The target is an archaeal MoaD family protein: MANVTLKLVAIFTDDVGLTYINYDNVDTLGEIINQFMDQYGRKIRKSFVDSQGKLENHAIILVNGRNHLFLDGLDTKLRDGDEIVLSPPIVGG

The starting binder is a nanobody, numbered sequentially along its chain: QLQLVESGGGLVQAGGSMRLSCAASRNIGNYPVGWHRQAPGKQRELVAKIDDGSTDYADSVKGRFTISRDNTKNTVYLQMNSLKVEDTAVYYCAADLEYFYGVYWGQGTQVTVSS

A model of the two together, with the target as the first chain:
């Protein structure tokens, strides 16, 4: 169980109206993403929300700067003070 | 735009060996690179990664698979030894361009291990 911060970037900050959201007593990244989408998913523009109301796969999710796909994905275990970042991708080379 | 092209997959008998290659269209330096696999009906899983000389492996492949990098060829390899039927999957190369640039994926290469 951990107390962590979700940082929203760019369009996610604009759509939700918050930059930082604290989550207490959580175990995995997936719990954070589920709670976030349950609470704010209806505010997020359609390009980042699929037909089932879930976050689209092209959204970037970082845990302390590391893409979750290079950890344990949504099963990634969290520790106190971890920073999760939710961001749209930057187009570039 | 970065492109990743996997090669080297195919049919192999259990106990055999196979080497996969992932060629990048441009210099990816020491960006993290991983091999993921997806068996029929299963979620895609990370099986090996290399990050600035450091390597890590899923428990199911430790001691059998080796990831390596040749930066002079912009290529990452996956050496697979002592192959099992359970290793049958599409293998995808992925590069983590870090921060907000995201993960870039290849098209995948099929590995089929027959008993």
């Amino acid at each position: 169980m951990a107390n962590v911060t979700l940082k929203l970037v760019a369009i996610f900050t604009d759509d939700v109206g918050l930059t930082y959201i604290n989550y207490d007593n959580v175990d995995t990244l997936g719990e954070i993403i589920n709670q976030f989408m349950d609470q704010y998913g209806r505010k997020i523009r359609k390009s980042f929300v699929d037909s089932q109301g879930k976050l689209e796969n092209h959204a970037i999710i970082l845990v302390n700067g590391r893409n979750h796909l290079f950890l344990d994905g949504l099963d990634t275990k969290l520790r106190d003070g971890d920073e999760i970042v939710l961001s749209p991708p930057i187009v570039g080379g | 735009q970065l492109q990743l092209v996997e090669s080297g997959g195919g049919l192999v008998q259990a106990g055999g060996s196979m080497r996969l290659s992932c060629a990048a269209s441009r210099n990816i330096g020491n960006y993290p690179v991983g091999w993921h696999r997806q068996a029929p009906g299963k979620q895609r899983e990370l099986v090996a990664k290399i990050d600035d000389g450091s390597t890590d492996y899923a428990d199911s492949v430790k001691g059998r698979f080796t990831i390596s990098r040749d930066n002079t060829k912009n290529t990452v390899y996956l050496q697979m030894n002592s192959l099992k039927v359970e290793d049958t999957a599409v293998y995808y190369c992925a590069a983590d361009l870090e921060y907000f640039y995201g993960v870039y994926w290849g098209q995948g290469t099929q590995v089929t291990v027959s008993s």

Every structure and binding effect described here is a computational prediction, not a measurement.

The first candidate makes two edits to the binder: Pro32 to Tyr in the CDR1 loop and Gly102 to Ala in CDR3. Pro32 rests against the target's Phe70, while Gly102 only grazes its Ile60. Predicted binding is improved, and this design becomes the template for further edits. Tyr32 lies against target Arg66, and Ala102 reaches target Val91. Elsewhere, binder His36, Glu98 and Tyr99 gain contacts, while Phe100 pulls back from target Leu62, Val85 and Ser87. The added packing may help, though neither edit can be credited alone.

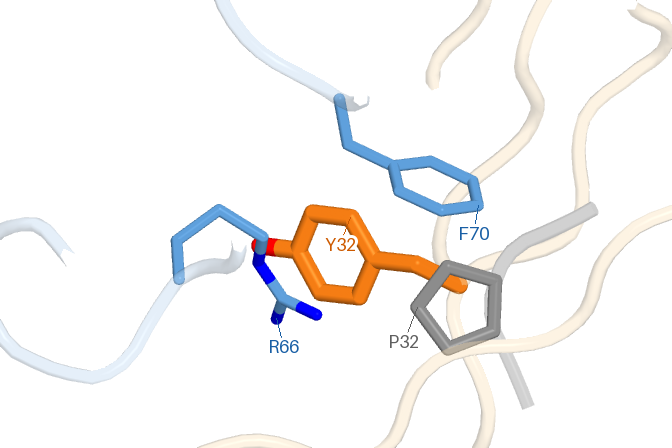
Pro32 to Tyr beside target Arg66 and Phe70, with the old side chain gray, the new one orange and the target's residues blue. These views use one predicted model apiece and draw its polar contacts as dashes; a bond that most other predictions lack is treated as absent in the text.

The next candidate changes Asp96 to Gln and Leu97 to Trp, both in CDR3. Asp96 forms a salt bridge with target Arg66, hydrogen-bonds to the backbone of Asn67 and touches Phe70; Leu97 brushes target Gly65 and Arg66. Predicted affinity is much lower, so the template stays. The binder cannot be placed reliably, which leaves both lost charge and added bulk as possible causes.

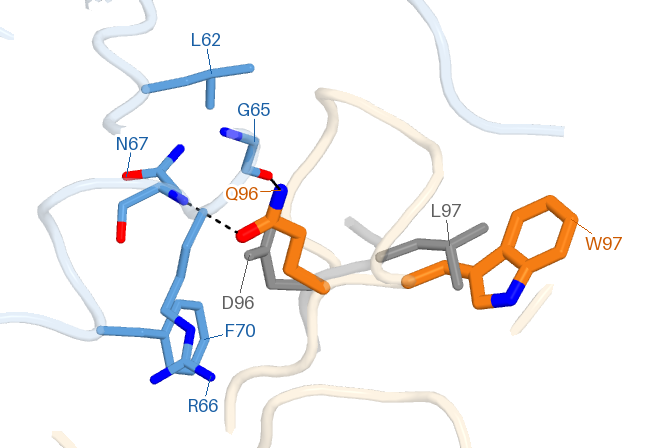
Asp96 to Gln and Leu97 to Trp, with target Gly65, Arg66, Asn67 and Phe70.

Asp96 to Phe is then paired with Tyr99 to Lys. Asp96 holds the salt bridge, while Tyr99, also in CDR3, lies along target Asn64 and Gly65 and hydrogen-bonds to their backbone. The result is a large predicted loss. There is no trustworthy model of the complex, but a phenyl ring could not replace aspartate's polar bonds, and lysine lacks tyrosine's flat surface.

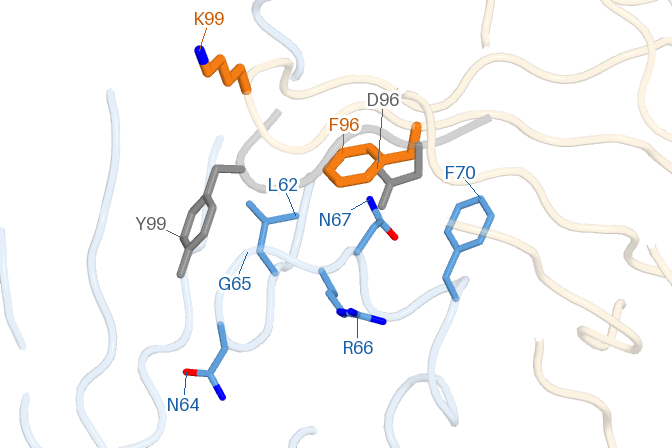
Asp96 to Phe and Tyr99 to Lys, near target Asn64, Gly65, Arg66 and Phe70.

A single edit, Tyr32 to Phe, removes the hydroxyl from the ring that leans on target Arg66. Predicted binding is essentially unchanged, and the template keeps Tyr32. Phenylalanine meets the same arginine, suggesting that the hydroxyl contributes little.

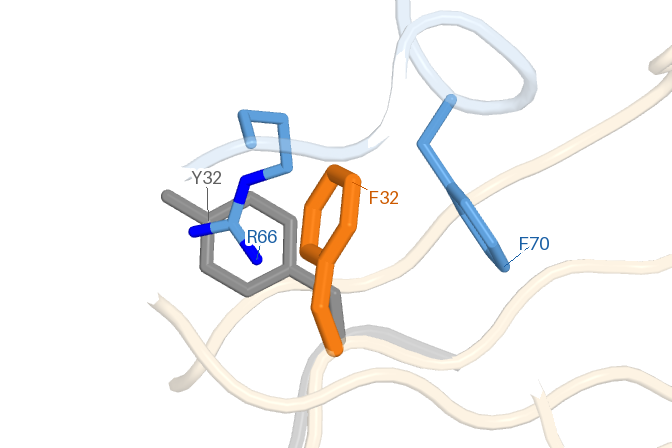
Tyr32 to Phe beside target Arg66 and Phe70.

Another candidate combines Asp96 to Arg with Leu97 to Asp, replacing the salt-bridge partner of target Arg66 and a leucine that skims the same residue. This is expected to reduce affinity sharply, and both edits are dropped. The binder's position becomes uncertain. Repulsion between the new arginine and the target's is plausible, although the charge added at 97 could also matter.

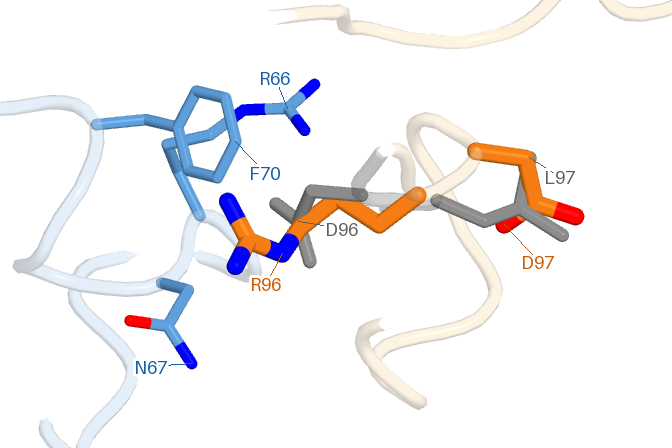
Asp96 to Arg and Leu97 to Asp, overlaid on the template's pose, with target Arg66, Asn67 and Phe70.

Tyr99 to Val and Tyr104 to Arg replace two CDR3 aromatics. The first sits against target Asn64 and Gly65, and the second lightly touches Gly92 and Gly93 at the target's tail. Predicted binding is greatly reduced, and no dependable arrangement emerges. Flat rings may suit these exposed stretches of backbone, but the two effects cannot be separated.

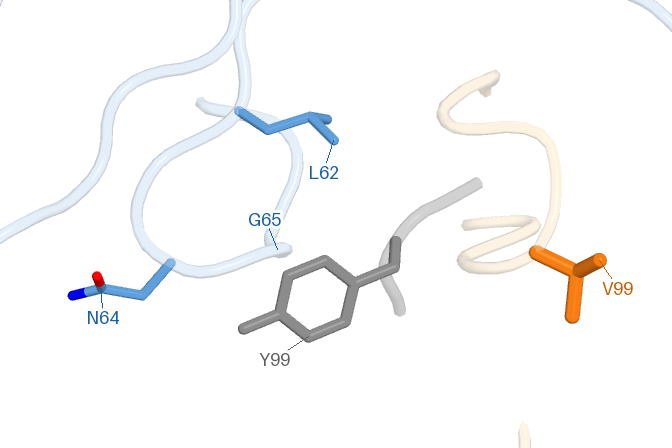
Tyr99 to Val, overlaid on the template's pose, with target Leu62, Asn64 and Gly65.

Tyr32 to Val puts a small, branched side chain in place of the ring lying on target Arg66. The predicted gain is large, and this candidate becomes the template. Val32 contacts both Arg66 and Phe70 on the target. Binder Asp96 adds a backbone hydrogen bond to Arg66, while Tyr99 loses its bond to target Asn64. Because the edit comes alone, the credit belongs to valine, which probably fits between the arginine and the phenyl ring better than an aromatic side chain does.

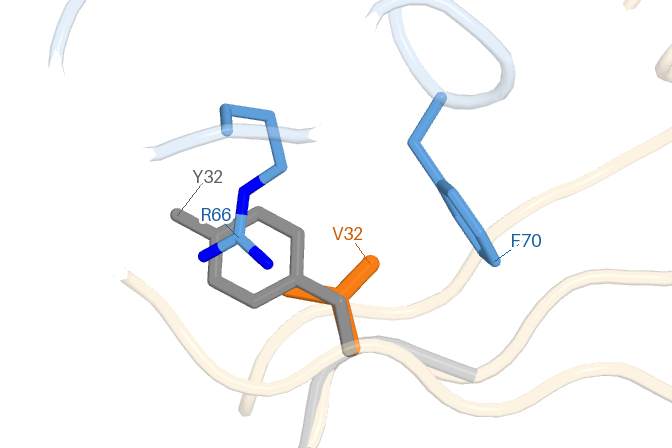
Tyr32 to Val beside target Arg66 and Phe70.

On this template come Asp96 to Asn and Tyr99 to Phe. Asp96 bonds to target Arg66 and Asn67 and touches Phe70, while Tyr99 covers target Asn64 and Gly65. Predicted affinity falls steeply. Phe99 preserves the tyrosine's contacts, but Asn96 keeps only the one with Phe70. That points to the lost polar bonds at 96, without proving it.

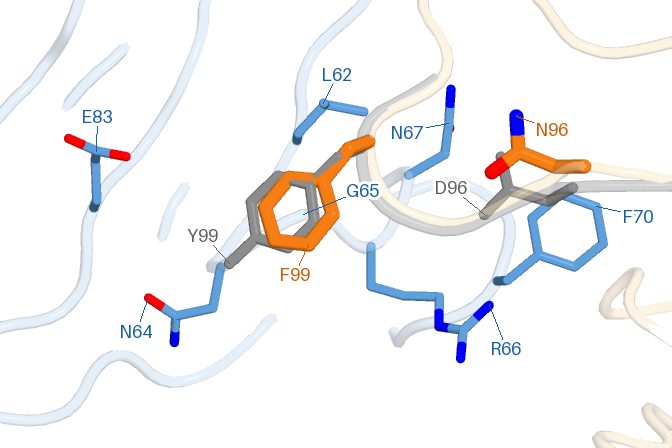
Asp96 to Asn and Tyr99 to Phe, with target Asn64, Gly65, Arg66, Asn67 and Phe70.

The same two residues, with the same starting contacts, are edited differently: Asp96 to Ser and Tyr99 to Arg. Predicted binding is about the same, and the template is retained. Ser96 also touches only target Phe70, while Arg99 keeps the packing and backbone bond with target Gly65. Binder Lys49 gains packing against Phe70, and binder Val103 leaves target Asn67. The salt bridge is therefore dispensable in this combination. Serine's small size or compensation by Arg99 might be why, but the contacts do not settle it.

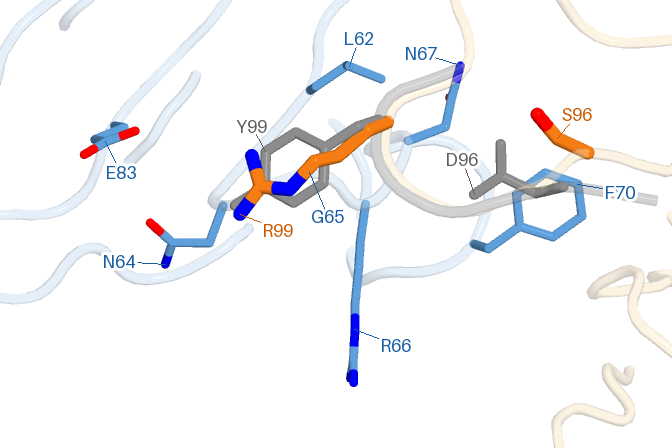
Asp96 to Ser and Tyr99 to Arg, with target Gly65, Arg66, Phe70 and Glu83.

Asp96 to Glu lengthens the acid paired with target Arg66, and Ala102 to Gly trims a residue in faint contact with target Ile60, Ile90 and Val91. Together they are expected to reduce affinity. Glu96 retains the salt bridge and the Phe70 contact, and Asp51 in the binder's CDR2 gains its own bridge to Arg66. However, the hydrogen bonds involving backbone at Arg66 and Asn67 disappear, suggesting that the longer acid fits less well.

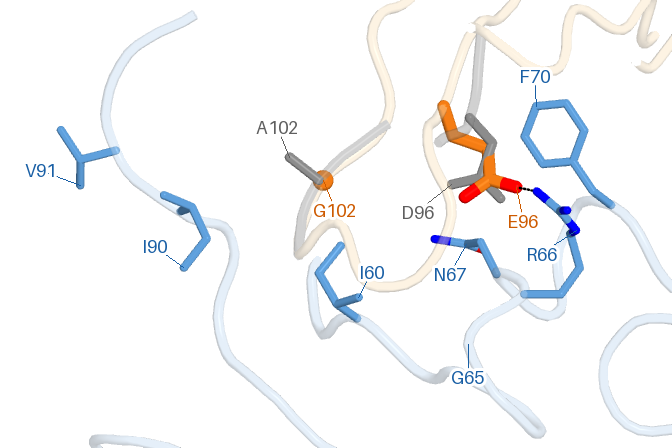
Asp96 to Glu and Ala102 to Gly, with target Ile60, Arg66, Asn67, Phe70 and Val91.

The next candidate carries Ala95 to Ile and Glu98 to Tyr in CDR3. Ala95 just reaches target Phe70, and Glu98 rests on target Gly65. Predicted binding is strongly reduced. Both new side chains make only glancing contact. Although binder Asp51 and Tyr101 gain interactions, Asp96 and Tyr99 lose backbone hydrogen bonds to target Arg66 and Gly65, respectively. The extra bulk may push the loop out of alignment.

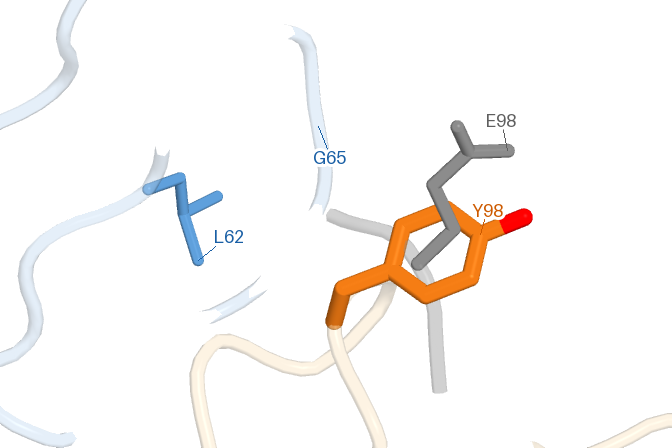
Glu98 to Tyr near target Leu62 and Gly65, with the template overlaid on the candidate's pose.

Gly29 to Asn, in CDR1, accompanies another Asp96 to Glu edit. Gly29 has no consistent contact with the target, whereas Asp96 engages its Arg66, Asn67 and Phe70. Predicted affinity is lower. Asn29 finds no stable partner, and Glu96 again keeps the salt bridge but loses the hydrogen bonds, as binder Asp51 pairs with Arg66. Seeing this pattern twice suggests that charge alone is not enough at 96.

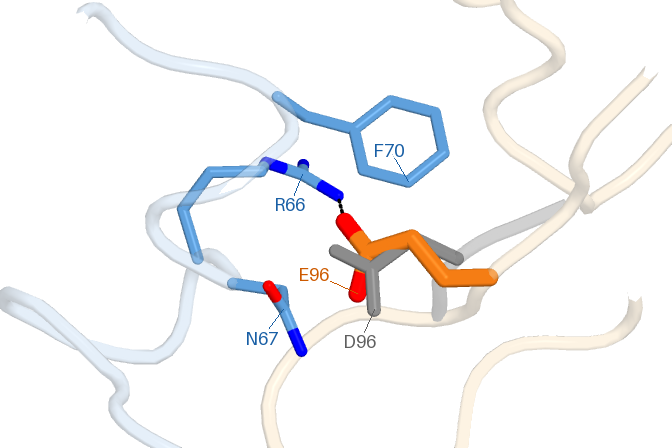
Asp96 to Glu beside target Arg66, Asn67 and Phe70.

Glu98 to Trp and Ala102 to Met enlarge two CDR3 residues, one resting on target Gly65 and the other at the edge of target Ile60, Ile90 and Val91. A large predicted loss follows. The complex is too uncertain to read contacts from, though crowding at either site is possible.

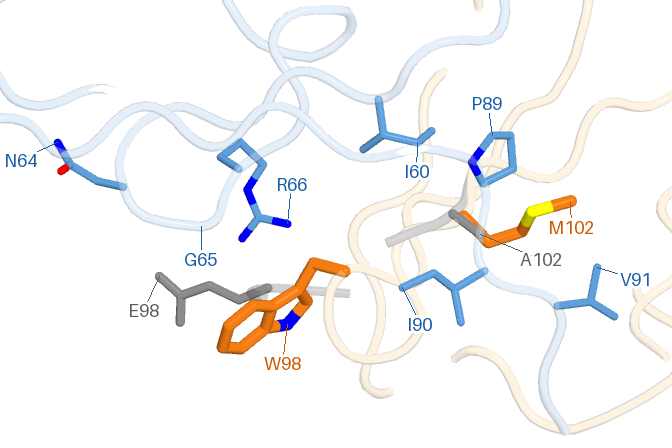
Glu98 to Trp and Ala102 to Met, with target Ile60, Gly65, Ile90 and Val91.

Gly34 to Asn, in CDR1, is combined with Leu97 to Tyr. Both original residues make marginal contact, Gly34 with target Phe70 and Leu97 with target Gly65 and Arg66. Expected affinity drops far below the template's, with no well-defined binding mode. A lightly touching residue does not necessarily have room to grow, which may be the problem here.

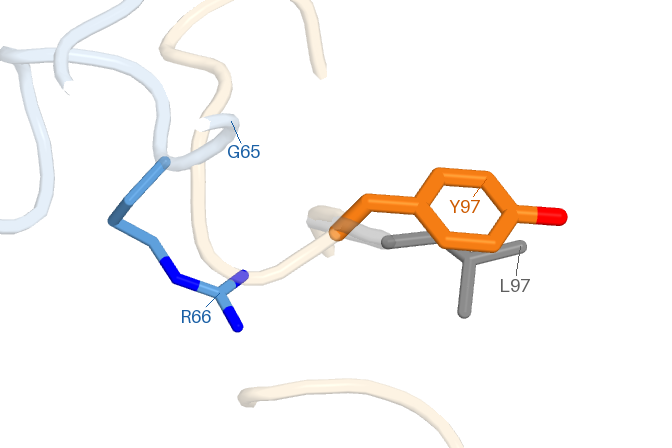
Leu97 to Tyr, overlaid on the template's pose, with target Gly65 and Arg66.

Phe100 to Val and Ala102 to Gly shrink two CDR3 residues. In the template, Phe100 only skims target Leu62, and Ala102 brushes target Ile60, Ile90 and Val91. The pair is expected to enhance affinity, and both edits enter the template. Val100 settles against target Val91, Gly102 stays in light contact, and binder Tyr104 now presses on target Gly92. Smaller side chains may let the loop lie closer to the target's tail, though neither edit is tested alone.

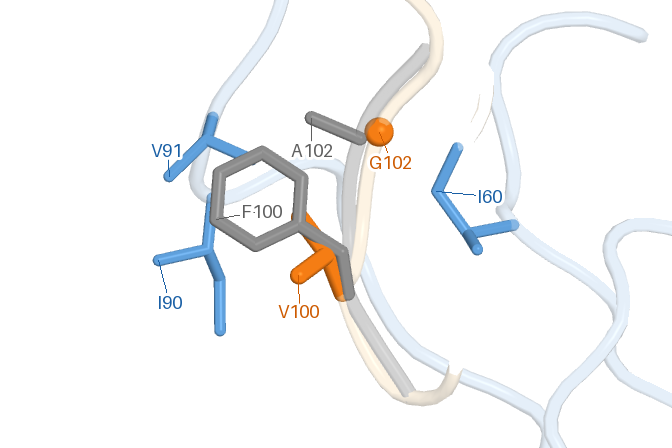
Phe100 to Val and Ala102 to Gly, with target Ile60, Ile90 and Val91.

Gly34 to Gln and Val100 to Ile come next. Gly34 sits at the fringe of target Phe70, and Val100 contacts target Val91. Predicted binding is much weaker, and the binder has no reliable placement. Both candidates that enlarge Gly34 fare poorly, hinting at limited space there, but each carries a second edit.

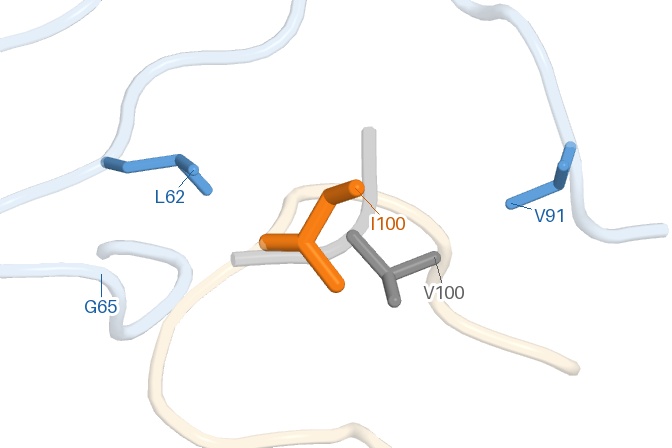
Val100 to Ile, overlaid on the template's pose, with target Leu62, Gly65 and Val91.

Another candidate makes the edits Val32 to Trp and Tyr99 to Glu. Val32 spans target Arg66 and Phe70, while Tyr99 follows target Asn64 and Gly65. The predicted loss is large, and the new contacts cannot be established. Tryptophan may be too big for valine's niche, and glutamate may be a poor substitute for the ring.

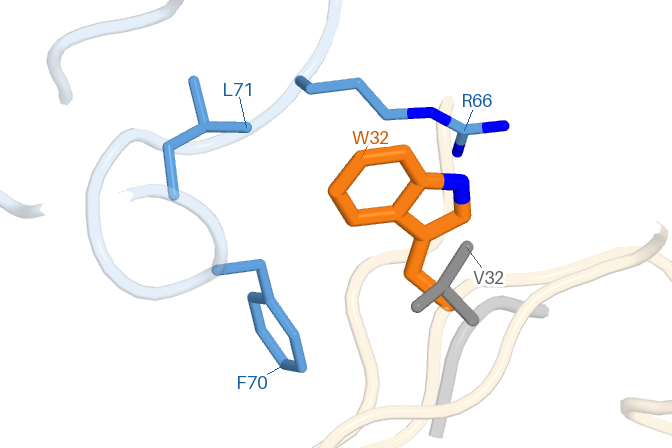
Val32 to Trp beside target Arg66, Phe70 and Leu71.

Val32 to Tyr is paired with Glu98 to Asp, changing the residue against target Arg66 and Phe70 and the one against target Gly65. Predicted affinity is far lower, so the template stands. No clear pose results, but the outcome agrees with the earlier preference for valine over tyrosine. The shorter acid at 98 may also contribute.

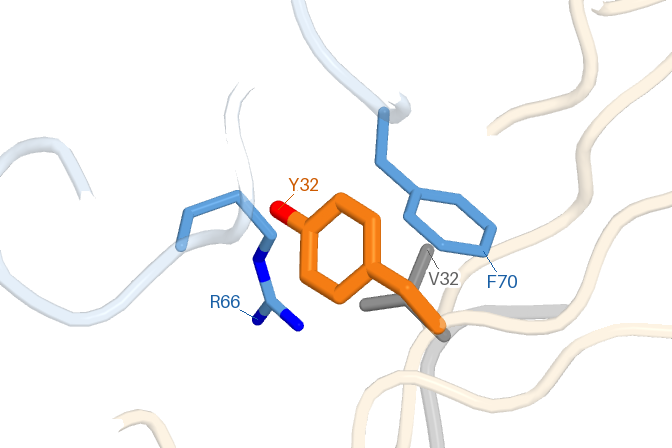
Val32 to Tyr beside target Arg66 and Phe70.

The best design overall differs from the start by Pro32 to Val and Phe100 to Val, with position 102 back at glycine. Its predicted binding is greatly improved over the start, and its interface is modelled with confidence.

Its sequence is: QLQLVESGGGLVQAGGSMRLSCAASRNIGNYVVGWHRQAPGKQRELVAKIDDGSTDYADSVKGRFTISRDNTKNTVYLQMNSLKVEDTAVYYCAADLEYVYGVYWGQGTQVTVSS

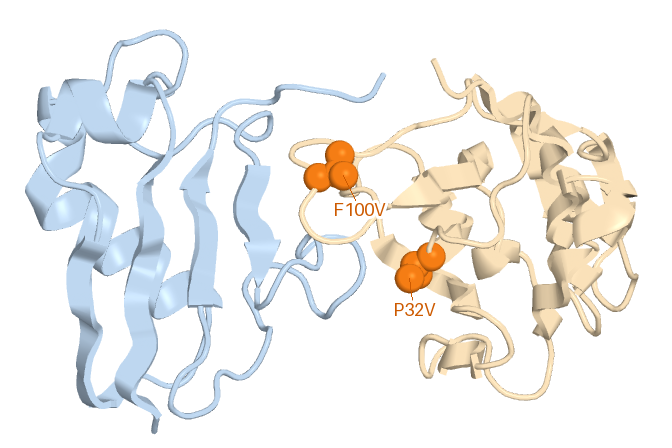
The whole final complex, with the target pale blue, the binder pale orange and the side chains that differ from the start as orange spheres.

The predictions favor a binder that surrounds the target's Phe70 and follows the backbone of its neighboring loop and its tail. Binder Val32, His36, Leu46, Ala94, Asp96 and Val103 enclose that ring, while His36 and Lys49 hydrogen-bond to the backbone of target Leu69 and Phe70, respectively. Binder Tyr101 covers a largely hydrophobic patch formed by target Val9, Leu62, Val85, Ser87 and Ile90, and joins binder Val103 and Trp105 in backbone bonds with the tail. Of these positions, only 32 and 96 are tested by edits.

The clearest preference is for compact, hydrophobic valine over an aromatic at binder position 32. At 96, aspartate offers both the charge and the length to engage target Arg66 and Asn67, although serine paired with Arg99 does about as well. Position 99 keeps its backbone bond to target Gly65 with either tyrosine or arginine, and the small Val100 and Gly102 are favored together near target Val91. The predictions argue against larger residues at 96 and, more tentatively because the edits come in pairs, against added bulk at 34, 95, 97 and 98.